The target is a bacterial protein containing a carboxymuconolactone decarboxylase-like domain. The site considered here is a mostly helical surface, where a patch of small hydrophobic side chains lies beside a cluster of arginines and a loop.

Target sequence: MSDLKIHDEATAPADARDALTRVKKTHGMIPNMLGVLAENPAALEGYLALSHSFEHSGFNPLARQVVLLTVSIENACHFCVAAHSAAAAKAGLDPAVITAVRNNKPIADVRLEALRVFTRRMVRQRGFVSDTEVSVFLNAGWDKADILGVILGVSLKTLSNYTNHVAETPLNKAYKPFAWAPCTRACLAG

The starting design is a minibinder of 66 residues: DDDELDQLMEDYADYFELLTMMLEQAERRKAEGDADAAALIARLRELFESKPGEFAEDIAEWRRRQ

A model of the two together, with the target as the first chain:
């Protein structure tokens, strides 16, 4: 047990307090994962900077969630799958796509399915994607910039996924309706 | 090990399914008169033919180390 706390503005290191105040103002609450990251103010600011950069990487909102969910599922991060599922629902994103990703099922939209598969391979192979894997991704209609967008999303979620593993971060109340567990025999069936 | 082999086989199946979906979509586009679809079909068929070769060596290497 790491004994990492979930900070708020009153308990966090001084250098993290302004960032947590901004998070609370923007989101109406502090996601527990960001409260954990506040133990290291540089890690918290790094996460927020990467999150902002990923939002501007060229993916539309649905594609961004496909990337973030895929990384989090591959890394088995219960917190991030629930949190991003909640964000997708709040944004009114196509629930059939989100359900497919959560259950490790193919997305019906071919371009989004290629994104899911490529993102999964990026994580599993630690960046060692083959020329063939890149070619499949590009021939599905993605471009070279999107390769780097996927890597950016992987970097962002690795930071949060690993944080949540070490801290055993509990779900915020708002995320509990979207609780998720790794795919099982029942999930594969259907 | 068996978990790694199962993972490789699952990933291989994912790519076959994806390429099948992409090929089916490209064939529909060709039937609808999309001028670029024939070239895409040719590229996708080439990728189908190359895919087993890329993963076969990894599986063979894994088996040799067992």
């Amino acid at each position: 047990m790491s004994d990492l706390k979930i900070h708020d503005e009153a308990t966090a290191p001084a250098d993290a307090r302004d960032a947590l105040t901004r998070v609370k103002k923007t989101h109406g609450m502090i996601p527990n994962m960001l409260g954990v990251l506040a133990e290291n103010p540089a890690a918290l600011e790094g996460y927020l900077a990467l999150s902002h950069s990923f939002e501007h990487s060229g993916f539309n909102p649905l594609a961004r969630q496909v990337v973030l969910l895929t990384v989090s599922i591959e890394n088995a991060c219960h917190f991030c799958v629930a949190a991003h599922s909640a964000a997708a629902a709040k944004a009114g994103l196509d629930p059939a796509v989100i359900t497919a990703v959560r259950n490790n099922k193919p997305i019906a939209d071919v371009r989004l399915e290629a994104l899911r598969v490529f993102t999964r391979r990026m994580v599993r192979q630690r960046g060692f994607v083959s020329d063939t894997e890149v070619s499949v991704f590009l021939n599905a209609g993605w471009d070279k910039a999107d390769i780097l967008g996927v890597i950016l999303g992987v970097s962002l979620k690795t930071l949060s996924n690993y944080t949540n593993h070490v801290a055993e971060t509990p779900l915020n109340k708002a995320y509990k309706p979207f609780a998720w567990a790794p795919c099982t025999r029942a999930c594969l069936a259907g | 090990d068996d978990d790694e082999l199962d993972q490789l086989m699952e990933d291989y199946a994912d790519y076959f399914e994806l390429l099948t979906m992409m090929l089916e979509q490209a064939e529909r586009r060709k039937a609808e008169g999309d001028a670029d679809a024939a070239a895409l079909i040719a590229r996708l068929r080439e990728l189908f033919e190359s895919k087993p070769g890329e993963f076969a060596e990894d599986i063979a290497e894994w088996r040799r180390r067992q």

The binder's first helix supplies most of the interface, presenting acidic residues to the arginines and nonpolar ones to the patch, while its second helix adds contacts alongside. Each trial makes a replacement in the current lead, meaning the best design so far. All structures and binding effects are computed estimates that await experimental confirmation.

In the first trial, M22L is predicted to weaken binding. The binder's Met22, in the first helix, rests against target Val110, Val136, Asn139 and Ala140, whereas leucine reaches only Val110 and Ala140. Binder Asp11 and Tyr15 also lose some packing. The shorter, branched side chain probably cannot follow this surface as flexible methionine does, and Met22 stays.

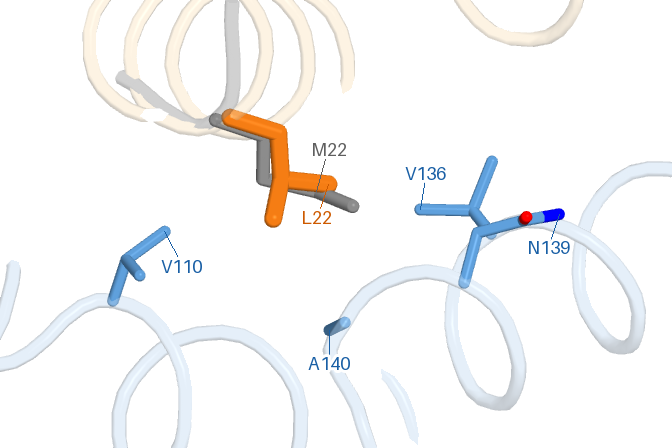
M22L with target Val110, Val136, Asn139 and Ala140, showing the old side chain in gray, the new one in orange and target residues in blue. Each close-up shows one of several predicted models, with close polar atoms joined by dashes; the discussion ignores those that don't recur across predictions.

With Q7E, the binder likely ranks above the current lead. Gln7, early in the binder's first helix, lies against target Arg124; glutamate keeps that contact and adds a hydrogen bond involving the backbone. A negative charge plausibly suits this arginine-rich region better than a neutral amide of the same size. Q7E is carried forward.

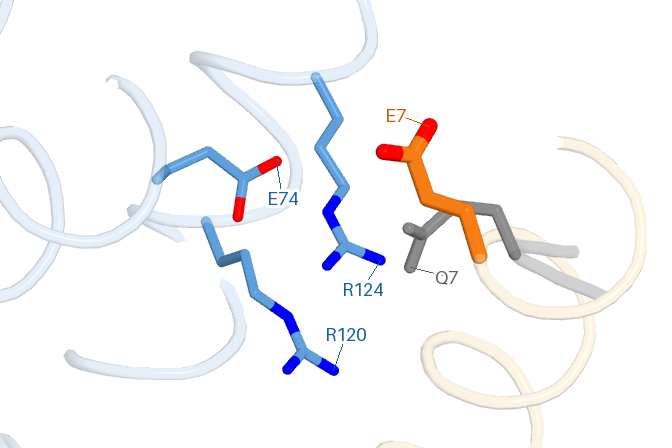
Q7E with target Glu74, Arg120 and Arg124.

For Y15W, predicted binding remains about level with the current lead. The binder's Tyr15 sits against target Val117, Arg121, Glu133 and Val136, and tryptophan covers much the same ground, exchanging Arg121 for Thr132. There seems to be room for either aromatic side chain, with no clear reward for the larger one, so tyrosine is retained.

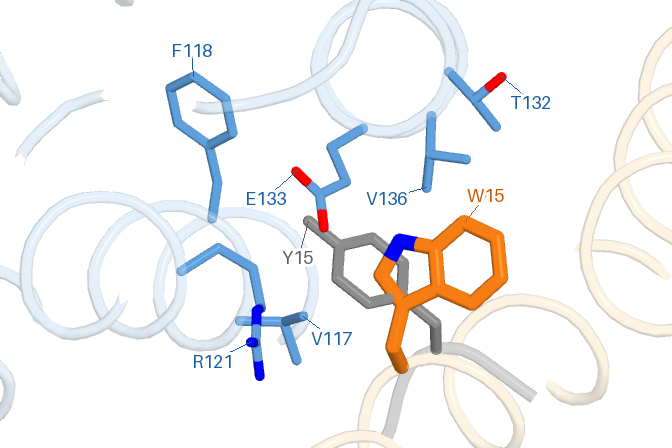
Y15W among target Val117, Arg121, Thr132, Glu133 and Val136.

Introducing D6N gives what is expected to be a weaker binder. Asp6, near the binder's amino terminus, forms a salt bridge with target Arg185, while asparagine finds no lasting contact. Because the two side chains are so similar in shape, the charge is probably what matters.

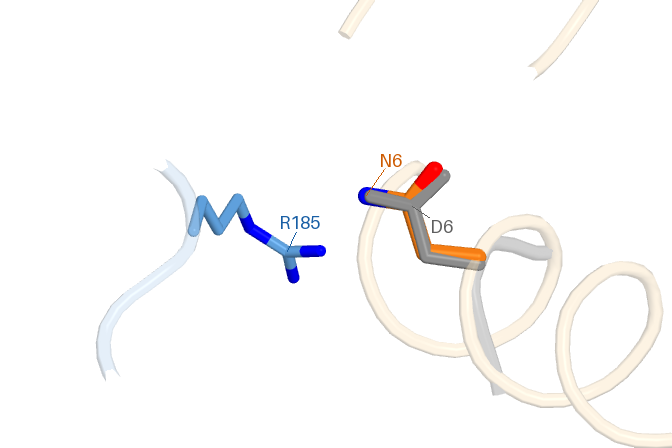
D6N beside target Arg185.

In the presence of L18I, modelled binding appears greatly diminished. Leu18, midway along the binder's first helix, nestles among target Glu113, Ala114, Val117 and Val136. With isoleucine, the binder can no longer be placed reliably on the target. The two residues are isomers, which suggests that branching next to the backbone fits poorly here or favors the helix less.

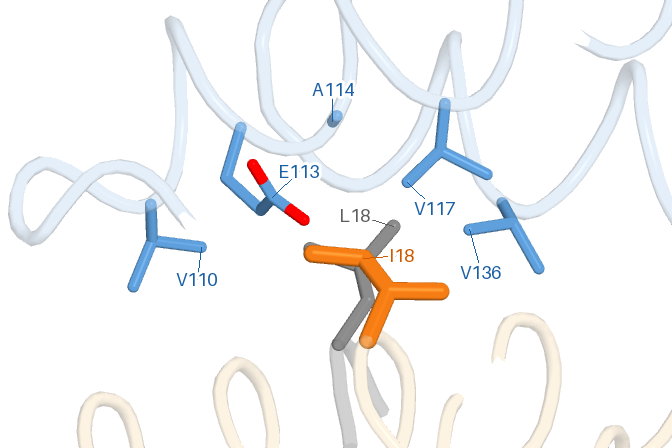
L18I among target Glu113, Ala114, Val117 and Val136.

L18F sharply weakens predicted binding. The leucine's packing around target Ala114 gives way to a complex too uncertain to interpret. Phenylalanine is also hydrophobic, but its broad, rigid ring may be too large for the space between binder and target.

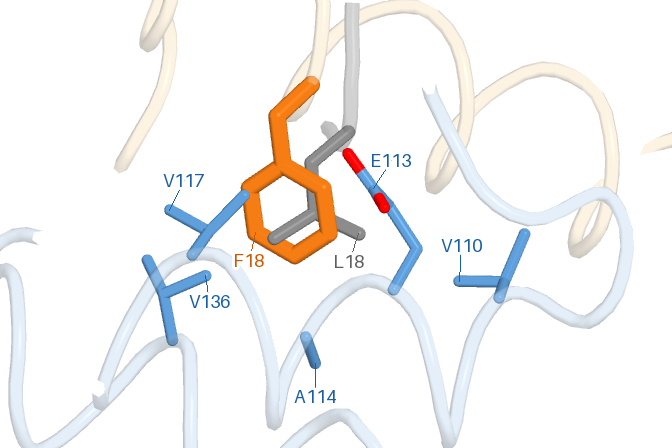
L18F with target Val110, Glu113, Ala114, Val117 and Val136.

With L18Y, the binder is predicted to rank far below the current lead. Again no dependable arrangement emerges. Tyrosine presumably shares the steric difficulty of phenylalanine, and it brings a hydroxyl group that would be costly to bury against the target's valines.

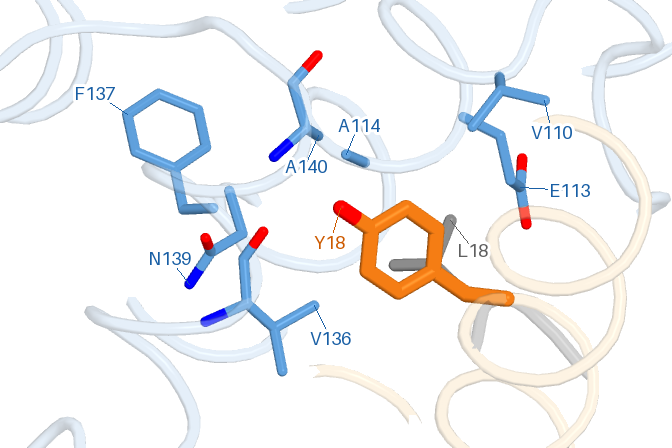
L18Y overlaid on the current lead's pose, near target Val110, Ala114, Val136 and Phe137.

For M22Y, computed binding deteriorates greatly relative to the current lead. Binder Met22 spans the surface from target Val110 to Asn139, but the tyrosine variant has no well-defined position on the target. A stiff ring may be unable to adapt to a space that a slender chain fills.

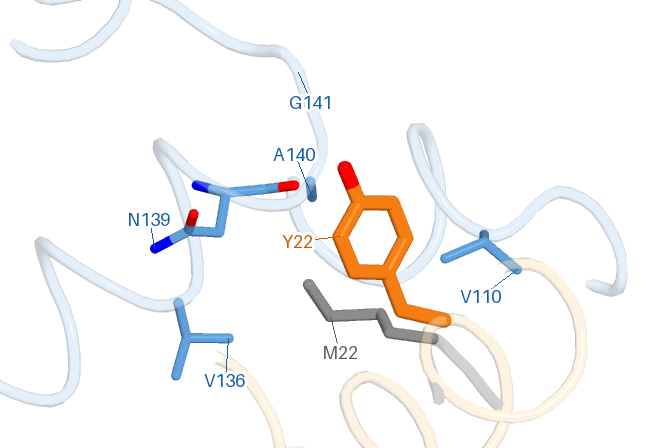
M22Y superimposed on the current lead's pose, with target Val110, Val136, Asn139 and Ala140.

Swapping in Q25M leaves a much weaker binder in the predictions. Gln25, further along the binder's first helix, leans on target Val110, which methionine only grazes. Binder Asp11 also loses its salt bridge to target Arg121, and binder Tyr15 its packing against target Val117. A more hydrophobic residue thus need not pack better against a valine; the distant losses may reflect a shift of the whole helix.

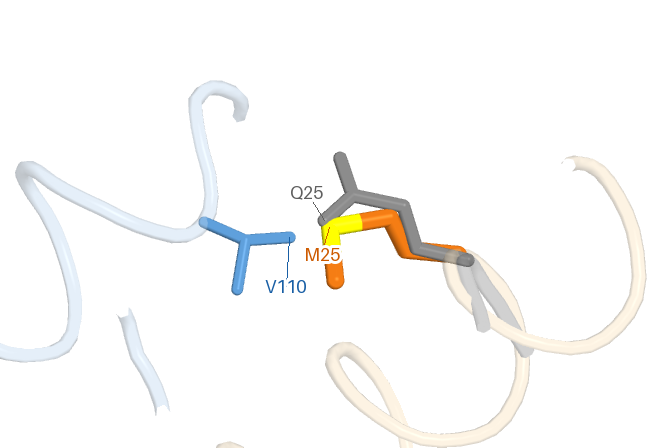
Q25M beside target Val110.

In the presence of R43H, predicted binding appears essentially unaffected. Arg43, in the binder's second helix, forms a hydrogen bond with target Asn139, and histidine does the same. The bond seems to need neither the length nor the full charge of arginine. With nothing gained, Arg43 remains.

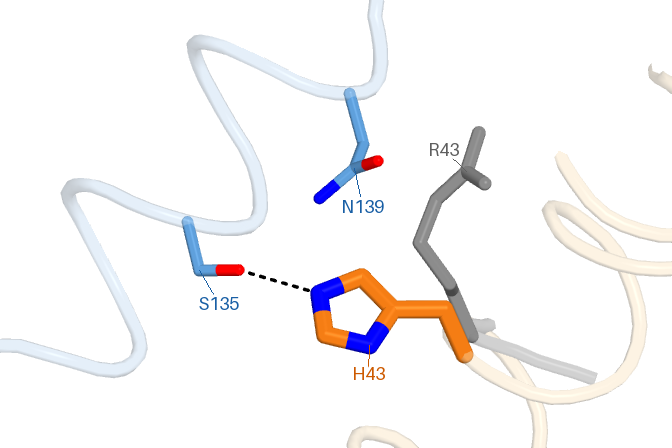
R43H with target Ser135 and Asn139.

M22W is computed to weaken binding severely. Where methionine fits against target Val136, Ala140 and their neighbors, tryptophan leaves the binder without a trustworthy placement. Together with the leucine and tyrosine results, this suggests that binder position 22 needs reach and flexibility more than bulk.

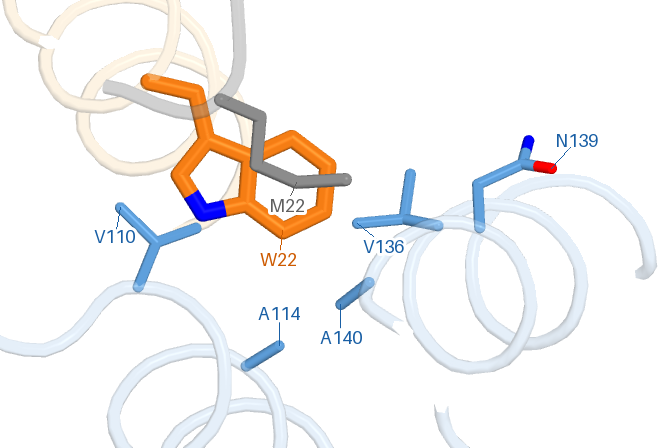
M22W among target Val110, Ala114, Val136, Asn139 and Ala140.

With E10V, the design is expected to rank below the current lead. Glu10, in the binder's first helix, lies along target Arg120 and forms salt bridges with it and Arg124. Valine merely brushes target Arg120 and Leu188. Losing both the charge pairing and the length to pack against the arginine probably accounts for the decline.

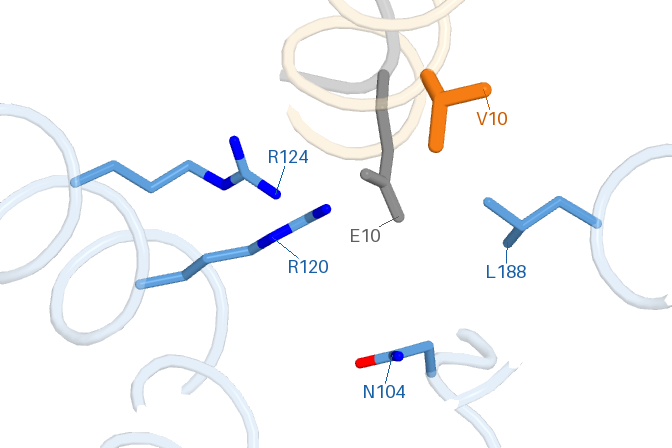
E10V with target Asn104, Arg120, Arg124 and Leu188.

For L18A, predicted binding falls far short of the current lead. The complex cannot be modelled with confidence, and a methyl group would presumably leave empty much of the space that leucine fills between target Ala114 and Val136. Since smaller, larger and differently branched residues all fare badly, binder position 18 appears to demand a close match of shape.

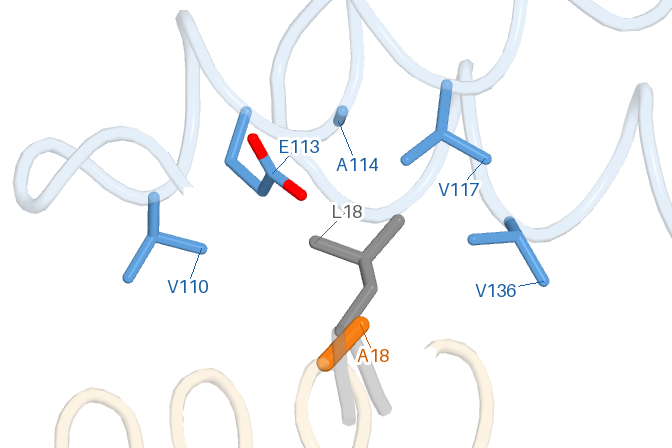
L18A placed on the current lead's pose, with target Glu113, Ala114, Val117 and Val136.

Swapping in M21R produces a much stronger predicted binder. Met21, in the binder's first helix, contacts target Val110 and Glu113. Arginine still lies against Val110, but also forms hydrogen bonds to the backbone of Ile107 and Ala108 in the target's loop. Its aliphatic stem can stand in for methionine while its guanidinium group donates to backbone carbonyls, a likely source of the gain.

Elsewhere, binder Glu10 gains a hydrogen bond to target Asn104 and binder Asp58 a salt bridge to target Arg121, although binder Asp14 and Leu18 lose their packing against target Val117. Some of the benefit may therefore come from a resettling of the interface. The current lead becomes Q7E+M21R.

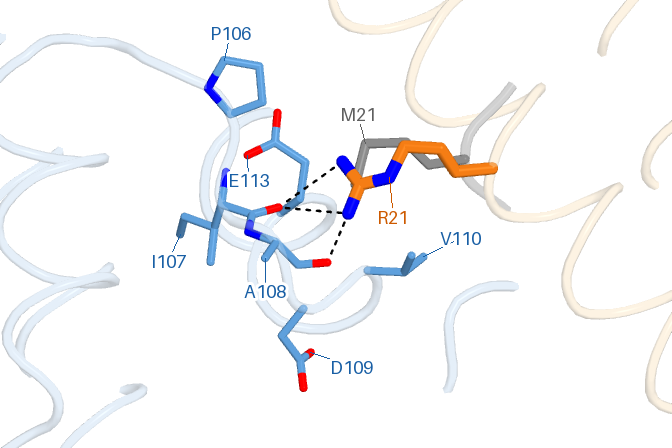
M21R alongside target Ile107, Ala108, Val110 and Glu113.

When M22Y is tried on this new lead, modelled binding appears greatly reduced. This time the complex can be interpreted: tyrosine keeps methionine's contacts with target Val136, Asn139 and Ala140, adds Val110, and forms a hydrogen bond to the Val136 backbone. Binder Asp11 and Tyr12 also gain contacts with the target's arginines, but binder Glu7 loses its packing and backbone hydrogen bond with target Arg124. The local contacts do not explain so large a decline; the ring may be accommodated only by displacing the helix.

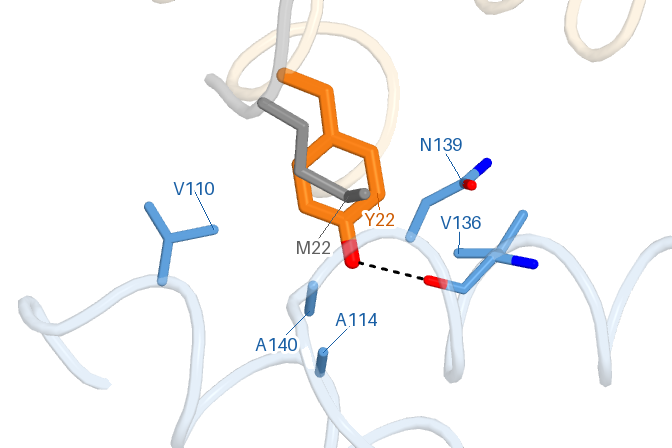
M22Y with target Val110, Ala114, Val136, Asn139 and Ala140.

D11S greatly weakens computed binding. The binder's Asp11 sits at the center of the basic cluster, forming salt bridges with target Arg120, Arg121 and Arg124, whereas serine offers only a hydrogen bond to Arg121. Binder Glu7 also loses its salt bridge and packing with Arg124. Although binder Leu18 regains target Val117, a small neutral residue appears unable to hold the arginines as the carboxylate does.

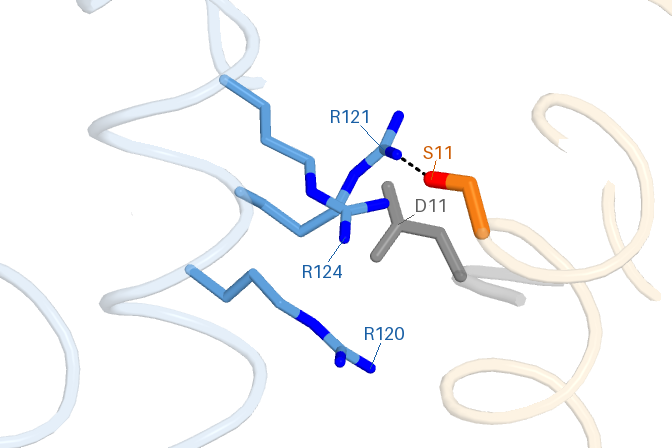
D11S facing target Arg120, Arg121 and Arg124.

With D14E, the binder likely ranks below the current lead in predicted binding. Asp14, in the binder's first helix, forms salt bridges with target Arg116 and Arg120 while lying near the like-charged target Glu113. Glutamate preserves all of this, adds a salt bridge to target Arg121 and packs against Val117 and Arg120. Other binder residues gain contacts too, but binder Glu7, while no longer close to target Glu74, loses its packing and backbone hydrogen bond with Arg124. The contacts give no clear explanation, though the longer side chain may disturb how neighboring acids share the arginines. Asp14 is kept.

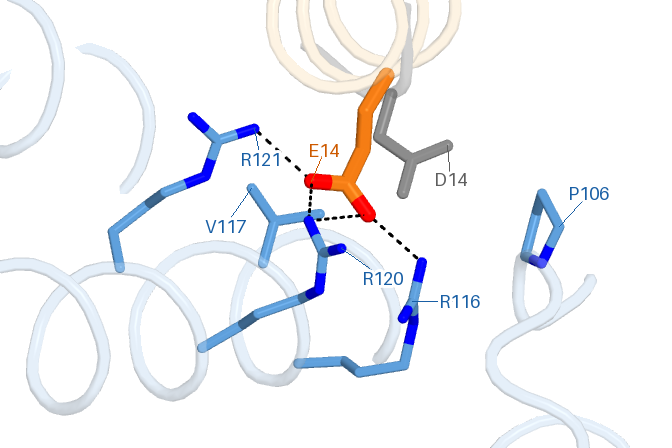
D14E with target Arg116, Val117, Arg120 and Arg121.

The best design overall is Q7E+M21R, which has a confidently modelled interface and is predicted to bind far better than the starting design.

Final sequence: DDDELDELMEDYADYFELLTRMLEQAERRKAEGDADAAALIARLRELFESKPGEFAEDIAEWRRRQ

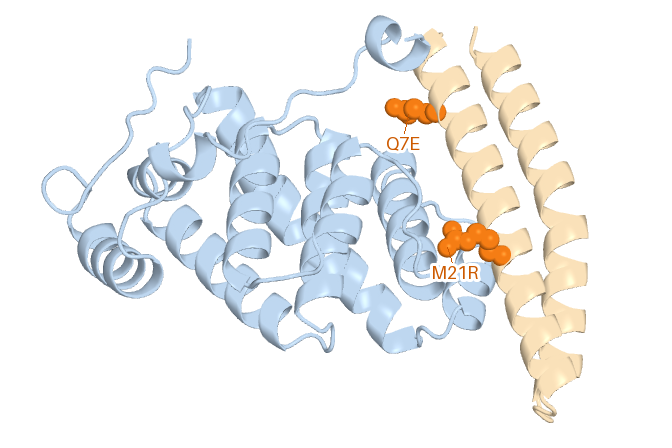
The final complex, with the target in pale blue, the binder in pale orange and the side chains of Q7E+M21R as orange spheres.

Against this target, the predictions favor a helix with an acidic stretch followed by a closely fitted hydrophobic one. Binder Asp6, Glu7, Glu10, Asp11 and Asp14 collectively meet target Arg116, Arg120, Arg121, Arg124 and Arg185. Removing the charge at binder position 6, 10 or especially 11 is unfavorable, and position 14 prefers the shorter acid. On the patch around target Ala114, Val136 and Ala140, the binder does best with leucine at 18 and methionine at 22, while glutamine suits 25 far better than methionine. Binder position 21 favors arginine, which reaches the backbone of the target's loop. There is more freedom at 15, which accepts tyrosine or tryptophan, and at 43, where arginine or histidine can bond to target Asn139.

The predictions argue against aromatic rings at binder positions 18 and 22, and against assuming that a conservative replacement there is harmless. They also discourage adding local contacts at the expense of existing ones, particularly those between binder Glu7 and target Arg124.